The starting design is an antibody Fv modelled against a DUF2442 domain-containing protein from Bacillota.

Target: MQDYFPVVVQVIPLDNYHVQVFFDNGKIVEYDASSLLQGEVFKPLQDIQVFKDTCTVLNDTLAWDISGDRSLSECIDLDPFMLYELESINHLIA

Starting design: VH: QITLKESGPTLVKPTQTLTLTCTFSGFSLERQGTLVSWIRQPPGKALEWLALIWWNDDNENNPSLKSRLTVTKDTSKNQVVLTMTNMDPVDTATYYCARGHDLSALKYWGQGTLVTVSS VL: DIQMTQSPSSLSTSVGDRVTITCRASQGVGGFLAWYQQKPGKAPKLLIYEASKLRSGVASRFSGSGSGTDFTFTISSLQPEDVATYFCQQYYDYPLTFGQGTKLEIK

All structures here are computed, and every verdict on binding comes from a prediction about the interface, not a measurement. HC and LC mark the binder's heavy and light chains, each numbered sequentially.

HC Ile2, Phe27 and Arg99 gather around target Phe81, with HC Arg99 also forming a salt bridge to target Asp79. HC His101 lies along target Asp77, Leu78 and Asp79. HC Leu103 and LC Phe32 share target Phe42, while LC Tyr49 meets target Met82 and LC Glu50 hydrogen-bonds to target Tyr31 and Ser35.

## Variant 1: HC Arg31→Ile

In CDR-H1, HC Arg31 hydrogen-bonds to the backbone of target Pro6 and Asp60 and rests against Pro80. Isoleucine gives a predicted loss. The variant has no reliable pose, but a short, branched side chain cannot make those bonds and may offer little in return.

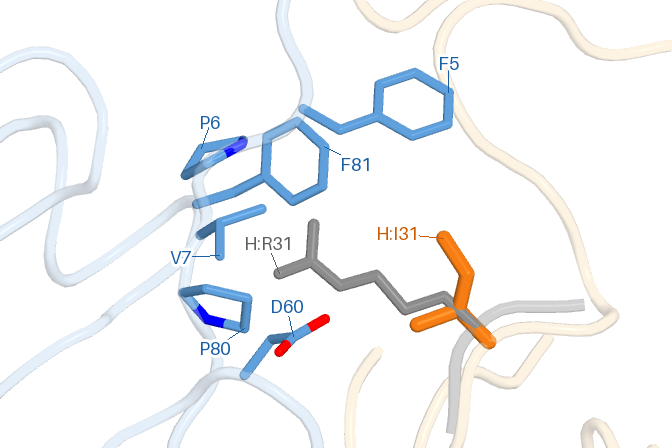
HC Arg31→Ile near target Pro6, Asp60 and Pro80, with the old side chain gray, the new one orange and target residues blue. Only one of the repeated predictions is pictured each time, with dashes for its possible hydrogen bonds; the text follows the consensus of the predictions, so the two can differ.

## Variant 2: HC Arg31→Phe

An aromatic ring now replaces the same backbone-binding arginine. The predicted loss is large. The new contacts are uncertain; plausibly the rigid ring both forfeits the hydrogen bonds and fits poorly where a flexible chain lay.

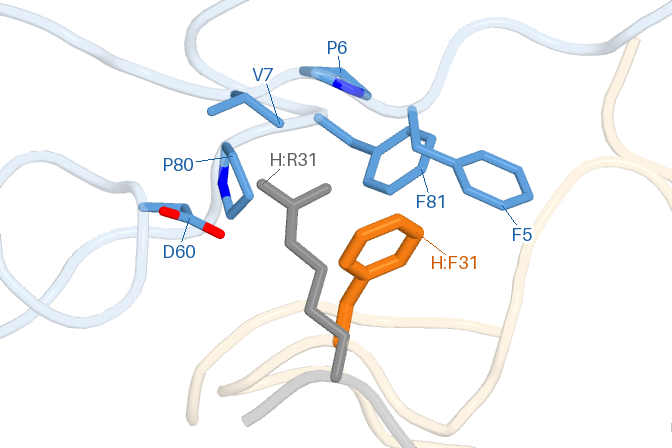
HC Arg31→Phe, overlaid on the earlier design's pose, near target Pro6, Asp60 and Pro80.

## Variant 3: HC Asp57→Arg

This replacement reverses a charge in CDR-H2, where HC Asp57 has no consistent contact with the target. It is expected to hurt. No dependable pose emerges, and the contacts do not explain the result.

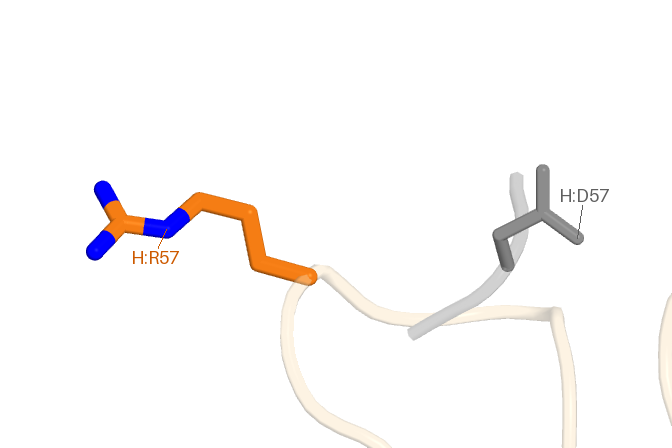
HC Asp57→Arg, overlaid on the earlier design's pose, with no target residue near enough to draw.

## Variant 4: HC Tyr108→Lys

HC Tyr108, in CDR-H3, hydrogen-bonds to target Glu85. With lysine there is a predicted loss, and the binder's placement is uncertain. Lysine could in principle pair with glutamate, so charge alone seems a poor substitute for tyrosine's ring and hydroxyl.

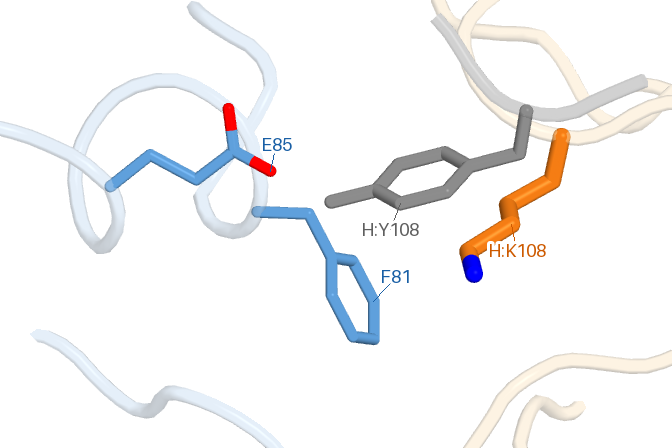
HC Tyr108→Lys beside target Phe81 and Glu85.

## Variant 5: HC Tyr108→Arg

Arginine takes the place of the same tyrosine, the partner of target Glu85. This is expected to hurt badly, and again no pose can be trusted. Both cations fall short, which suggests that the ring's shape and its positioning of the hydroxyl matter.

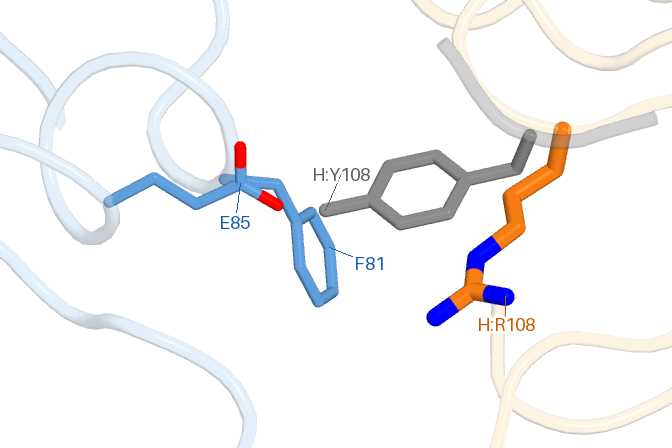
HC Tyr108→Arg beside target Phe81 and Glu85.

## Variant 6: HC Arg31→Met

Methionine removes the charged group that bonds to the backbone of target Pro6 and Asp60. Predicted binding is essentially unchanged, so the start remains the best design so far. The methionine settles against target Phe81, which may offset the lost bonds. Unlike isoleucine and phenylalanine, it shares arginine's long, flexible shape.

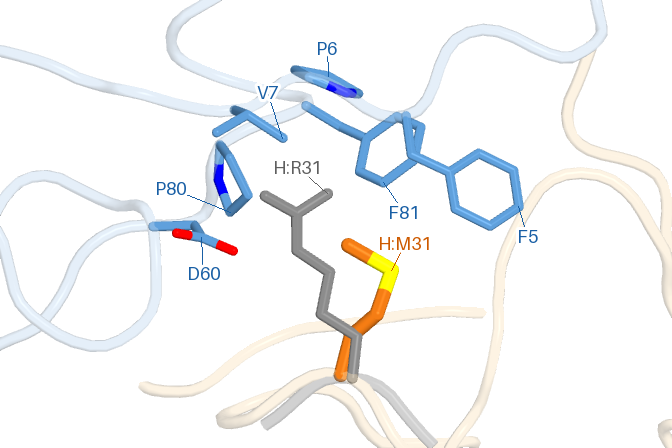
HC Arg31→Met among target Pro6, Asp60, Pro80 and Phe81.

## Variant 7: HC Gln32→His

HC Gln32, in CDR-H1, lies against target Asn59 and hydrogen-bonds to it. Histidine brings a predicted gain and is carried forward. It keeps both interactions and adds hydrogen bonds to target Asp77 and the backbone of Leu72. The ring, able to donate and accept hydrogen bonds, probably links this polar patch better than a floppy amide.

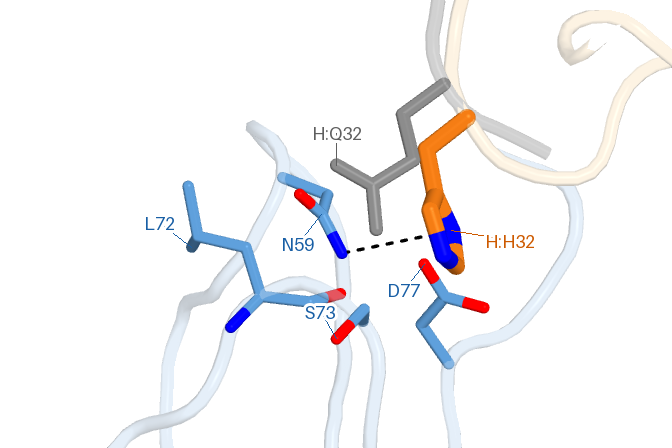
HC Gln32→His with target Asn59, Leu72 and Asp77.

## Variant 8: LC Phe32→Ser

In the best design so far, LC Phe32 of CDR-L1 covers target Leu36, Gly39 and Phe42. A large predicted loss follows its replacement by serine. The variant cannot be placed reliably, but a small polar residue would likely leave this hydrophobic patch uncovered.

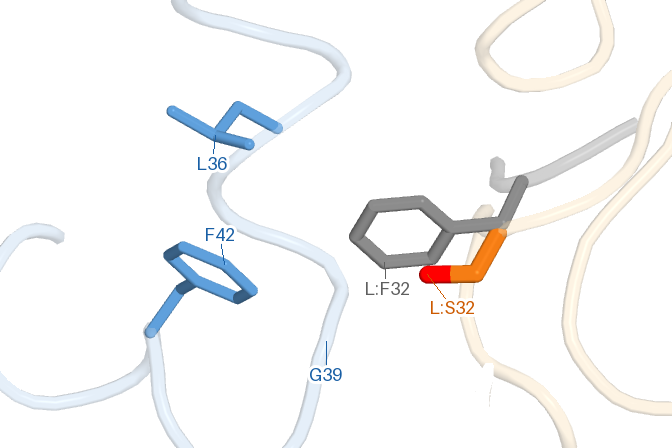
LC Phe32→Ser facing target Leu36, Gly39 and Phe42.

## Variant 9: LC Gly31→Ala

The neighboring LC Gly31 only grazes target Ser35 and Gln38. Alanine is expected to help, and it joins HC His32 in the best design so far. The residue now sits against target Ser35. Its methyl group probably fills a small gap beside the helix and may also steady the loop.

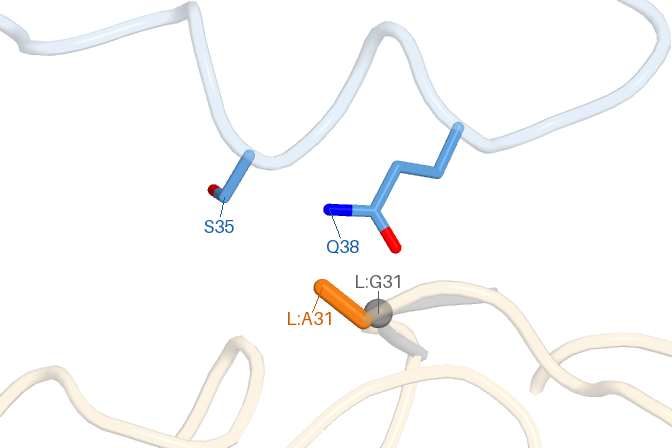
LC Gly31→Ala next to target Ser35 and Gln38.

## Variant 10: HC Phe27→Leu

HC Phe27, in CDR-H1, contacts target Phe81, and leucine keeps the position hydrophobic without a ring. The result is a large predicted loss. With no trustworthy pose the reason is tentative, but target Phe81 may need a broad aromatic partner here.

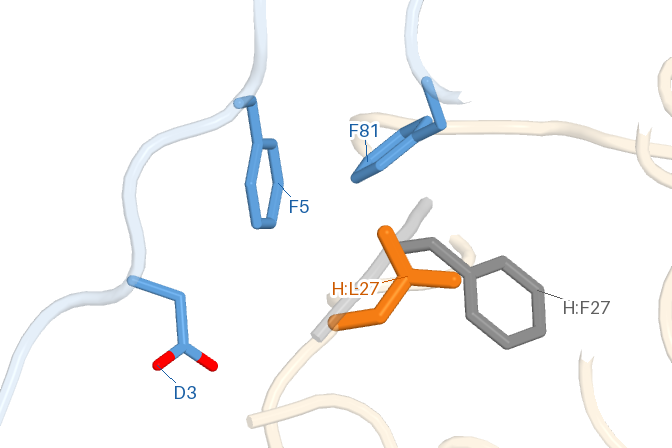
HC Phe27→Leu, overlaid on the earlier design's pose, near target Asp3, Phe5 and Phe81.

## Variant 11: HC Gly26→Leu

HC Gly26, also in CDR-H1, makes only glancing contact with target Asp3, Phe5 and Phe81. Leucine here is expected to hurt greatly. It presses on target Asp3, putting a nonpolar group beside a carboxylate. The added bulk may also disturb the loop that positions HC Phe27.

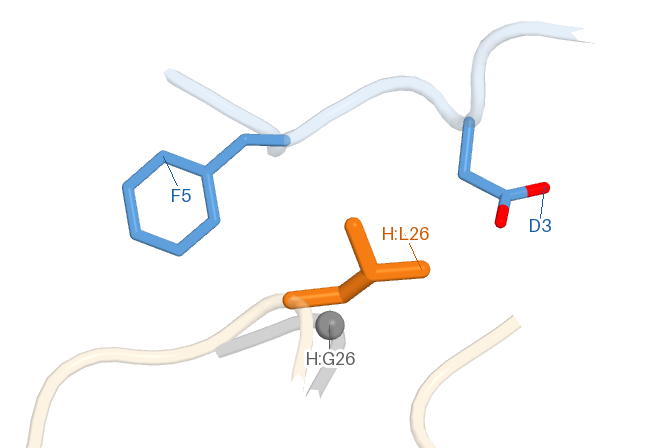
HC Gly26→Leu near target Asp3 and Phe5.

## Variant 12: LC Ser56→Lys

LC Ser56, in CDR-L2, brushes target Glu85. Lysine leaves predicted binding about level, and serine stays. The new side chain lies near target Lys27, so repulsion between like charges may cancel any attraction to nearby glutamates.

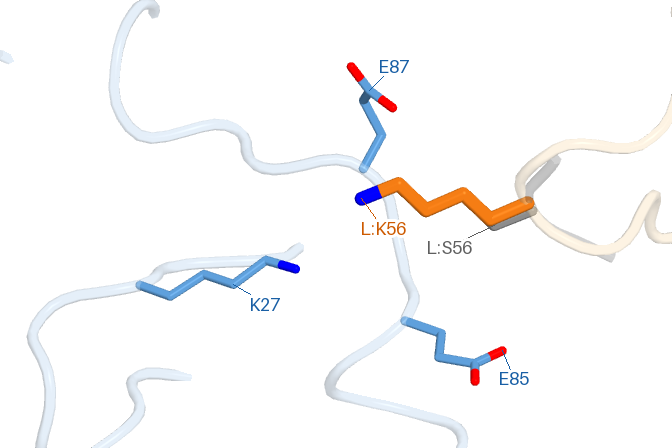
LC Ser56→Lys with target Lys27, Glu85 and Glu87.

## Variant 13: LC Ala31→His

Histidine puts a larger, polar ring where LC Ala31 meets target Ser35. It registers a predicted loss, so alanine is retained. The ring still touches target Ser35 but finds no new partner, suggesting that a methyl group suits the available space better.

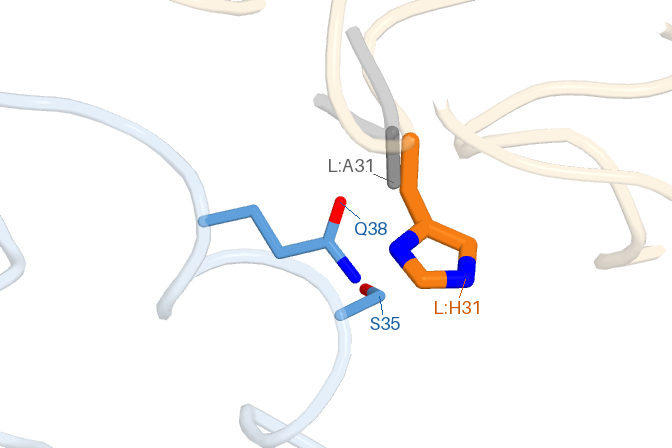
LC Ala31→His next to target Ser35 and Gln38.

## Variant 14: HC Gly26→Tyr

Tyrosine replaces the glycine that skims target Asp3, Phe5 and Phe81. The predicted loss is severe. Like leucine, tyrosine lies against target Asp3. Two different bulky residues behaving alike points to limited room, or to a backbone shape that favors glycine.

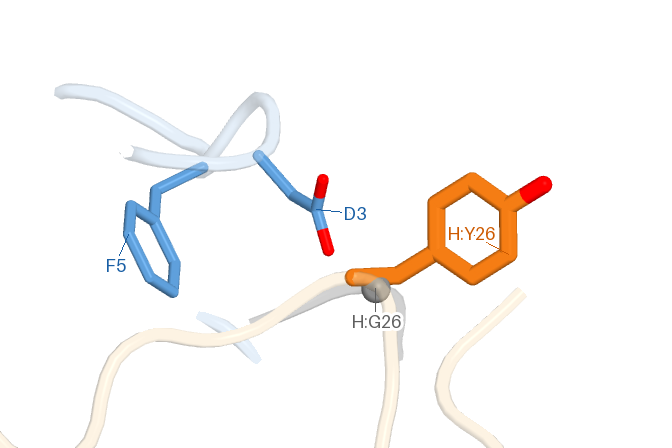
HC Gly26→Tyr near target Asp3 and Phe5.

## Variant 15: HC Lys107→Arg

In the best design so far, HC Lys107 of CDR-H3 forms a salt bridge with target Glu85. Arginine yields a predicted gain and is kept. It preserves the bridge and reaches target Met82, while HC Tyr108 gains contact with target Phe81. The broad, flat guanidinium group probably improves local packing while supplying the same charge.

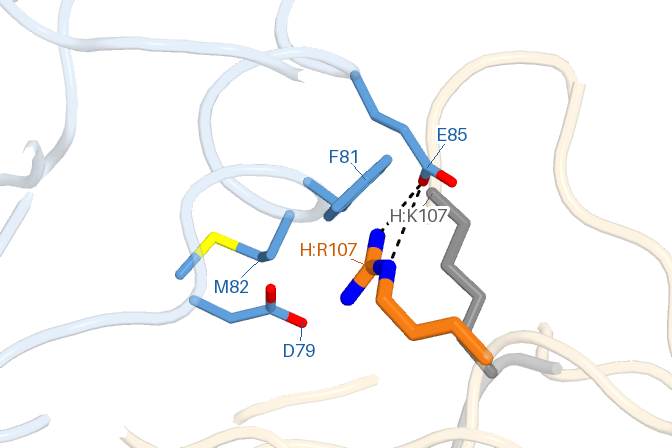
HC Lys107→Arg with target Phe81, Met82 and Glu85.

## The final design

The best design overall carries HC Gln32→His, LC Gly31→Ala and HC Lys107→Arg. Together they give a large predicted gain over the start, and the interface is modelled with confidence.

Final design: VH: QITLKESGPTLVKPTQTLTLTCTFSGFSLERHGTLVSWIRQPPGKALEWLALIWWNDDNENNPSLKSRLTVTKDTSKNQVVLTMTNMDPVDTATYYCARGHDLSALRYWGQGTLVTVSS VL: DIQMTQSPSSLSTSVGDRVTITCRASQGVGAFLAWYQQKPGKAPKLLIYEASKLRSGVASRFSGSGSGTDFTFTISSLQPEDVATYFCQQYYDYPLTFGQGTKLEIK

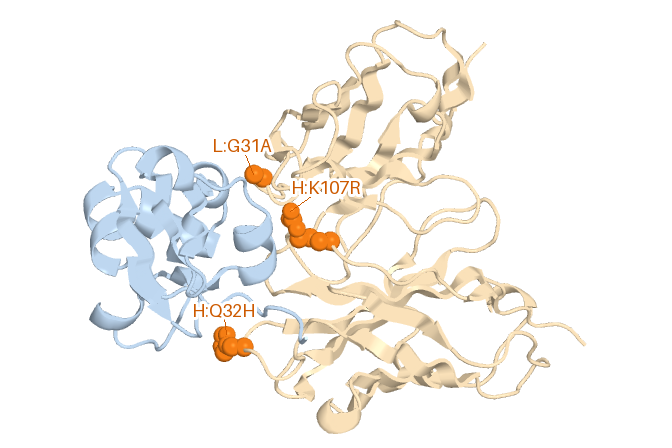
The whole final complex, with the target pale blue, the binder pale orange and the side chains that differ from the start as orange spheres.

## What this target wants

The predictions favor aromatic cover on two hydrophobic patches: HC Phe27 and Tyr108 at target Phe81, and LC Phe32 over target Leu36 and Phe42. Around these, they favor polar residues with specific partners: histidine at HC 32 for target Asn59 and Asp77, and arginine at HC 107 for target Glu85 and Met82. HC Arg99, HC His101 and LC Glu50 make the same contacts in the starting and final designs, though no variant tests them.

Elsewhere, the preference seems to be for shape. HC 31 does best with a long, flexible side chain, either arginine or methionine, LC 31 with alanine, and HC 26 with glycine. The predictions argue against adding bulk at those two small positions, replacing the tested aromatics, or putting arginine at HC 57. They also give no support to adding positive charge merely because target Glu85 is close.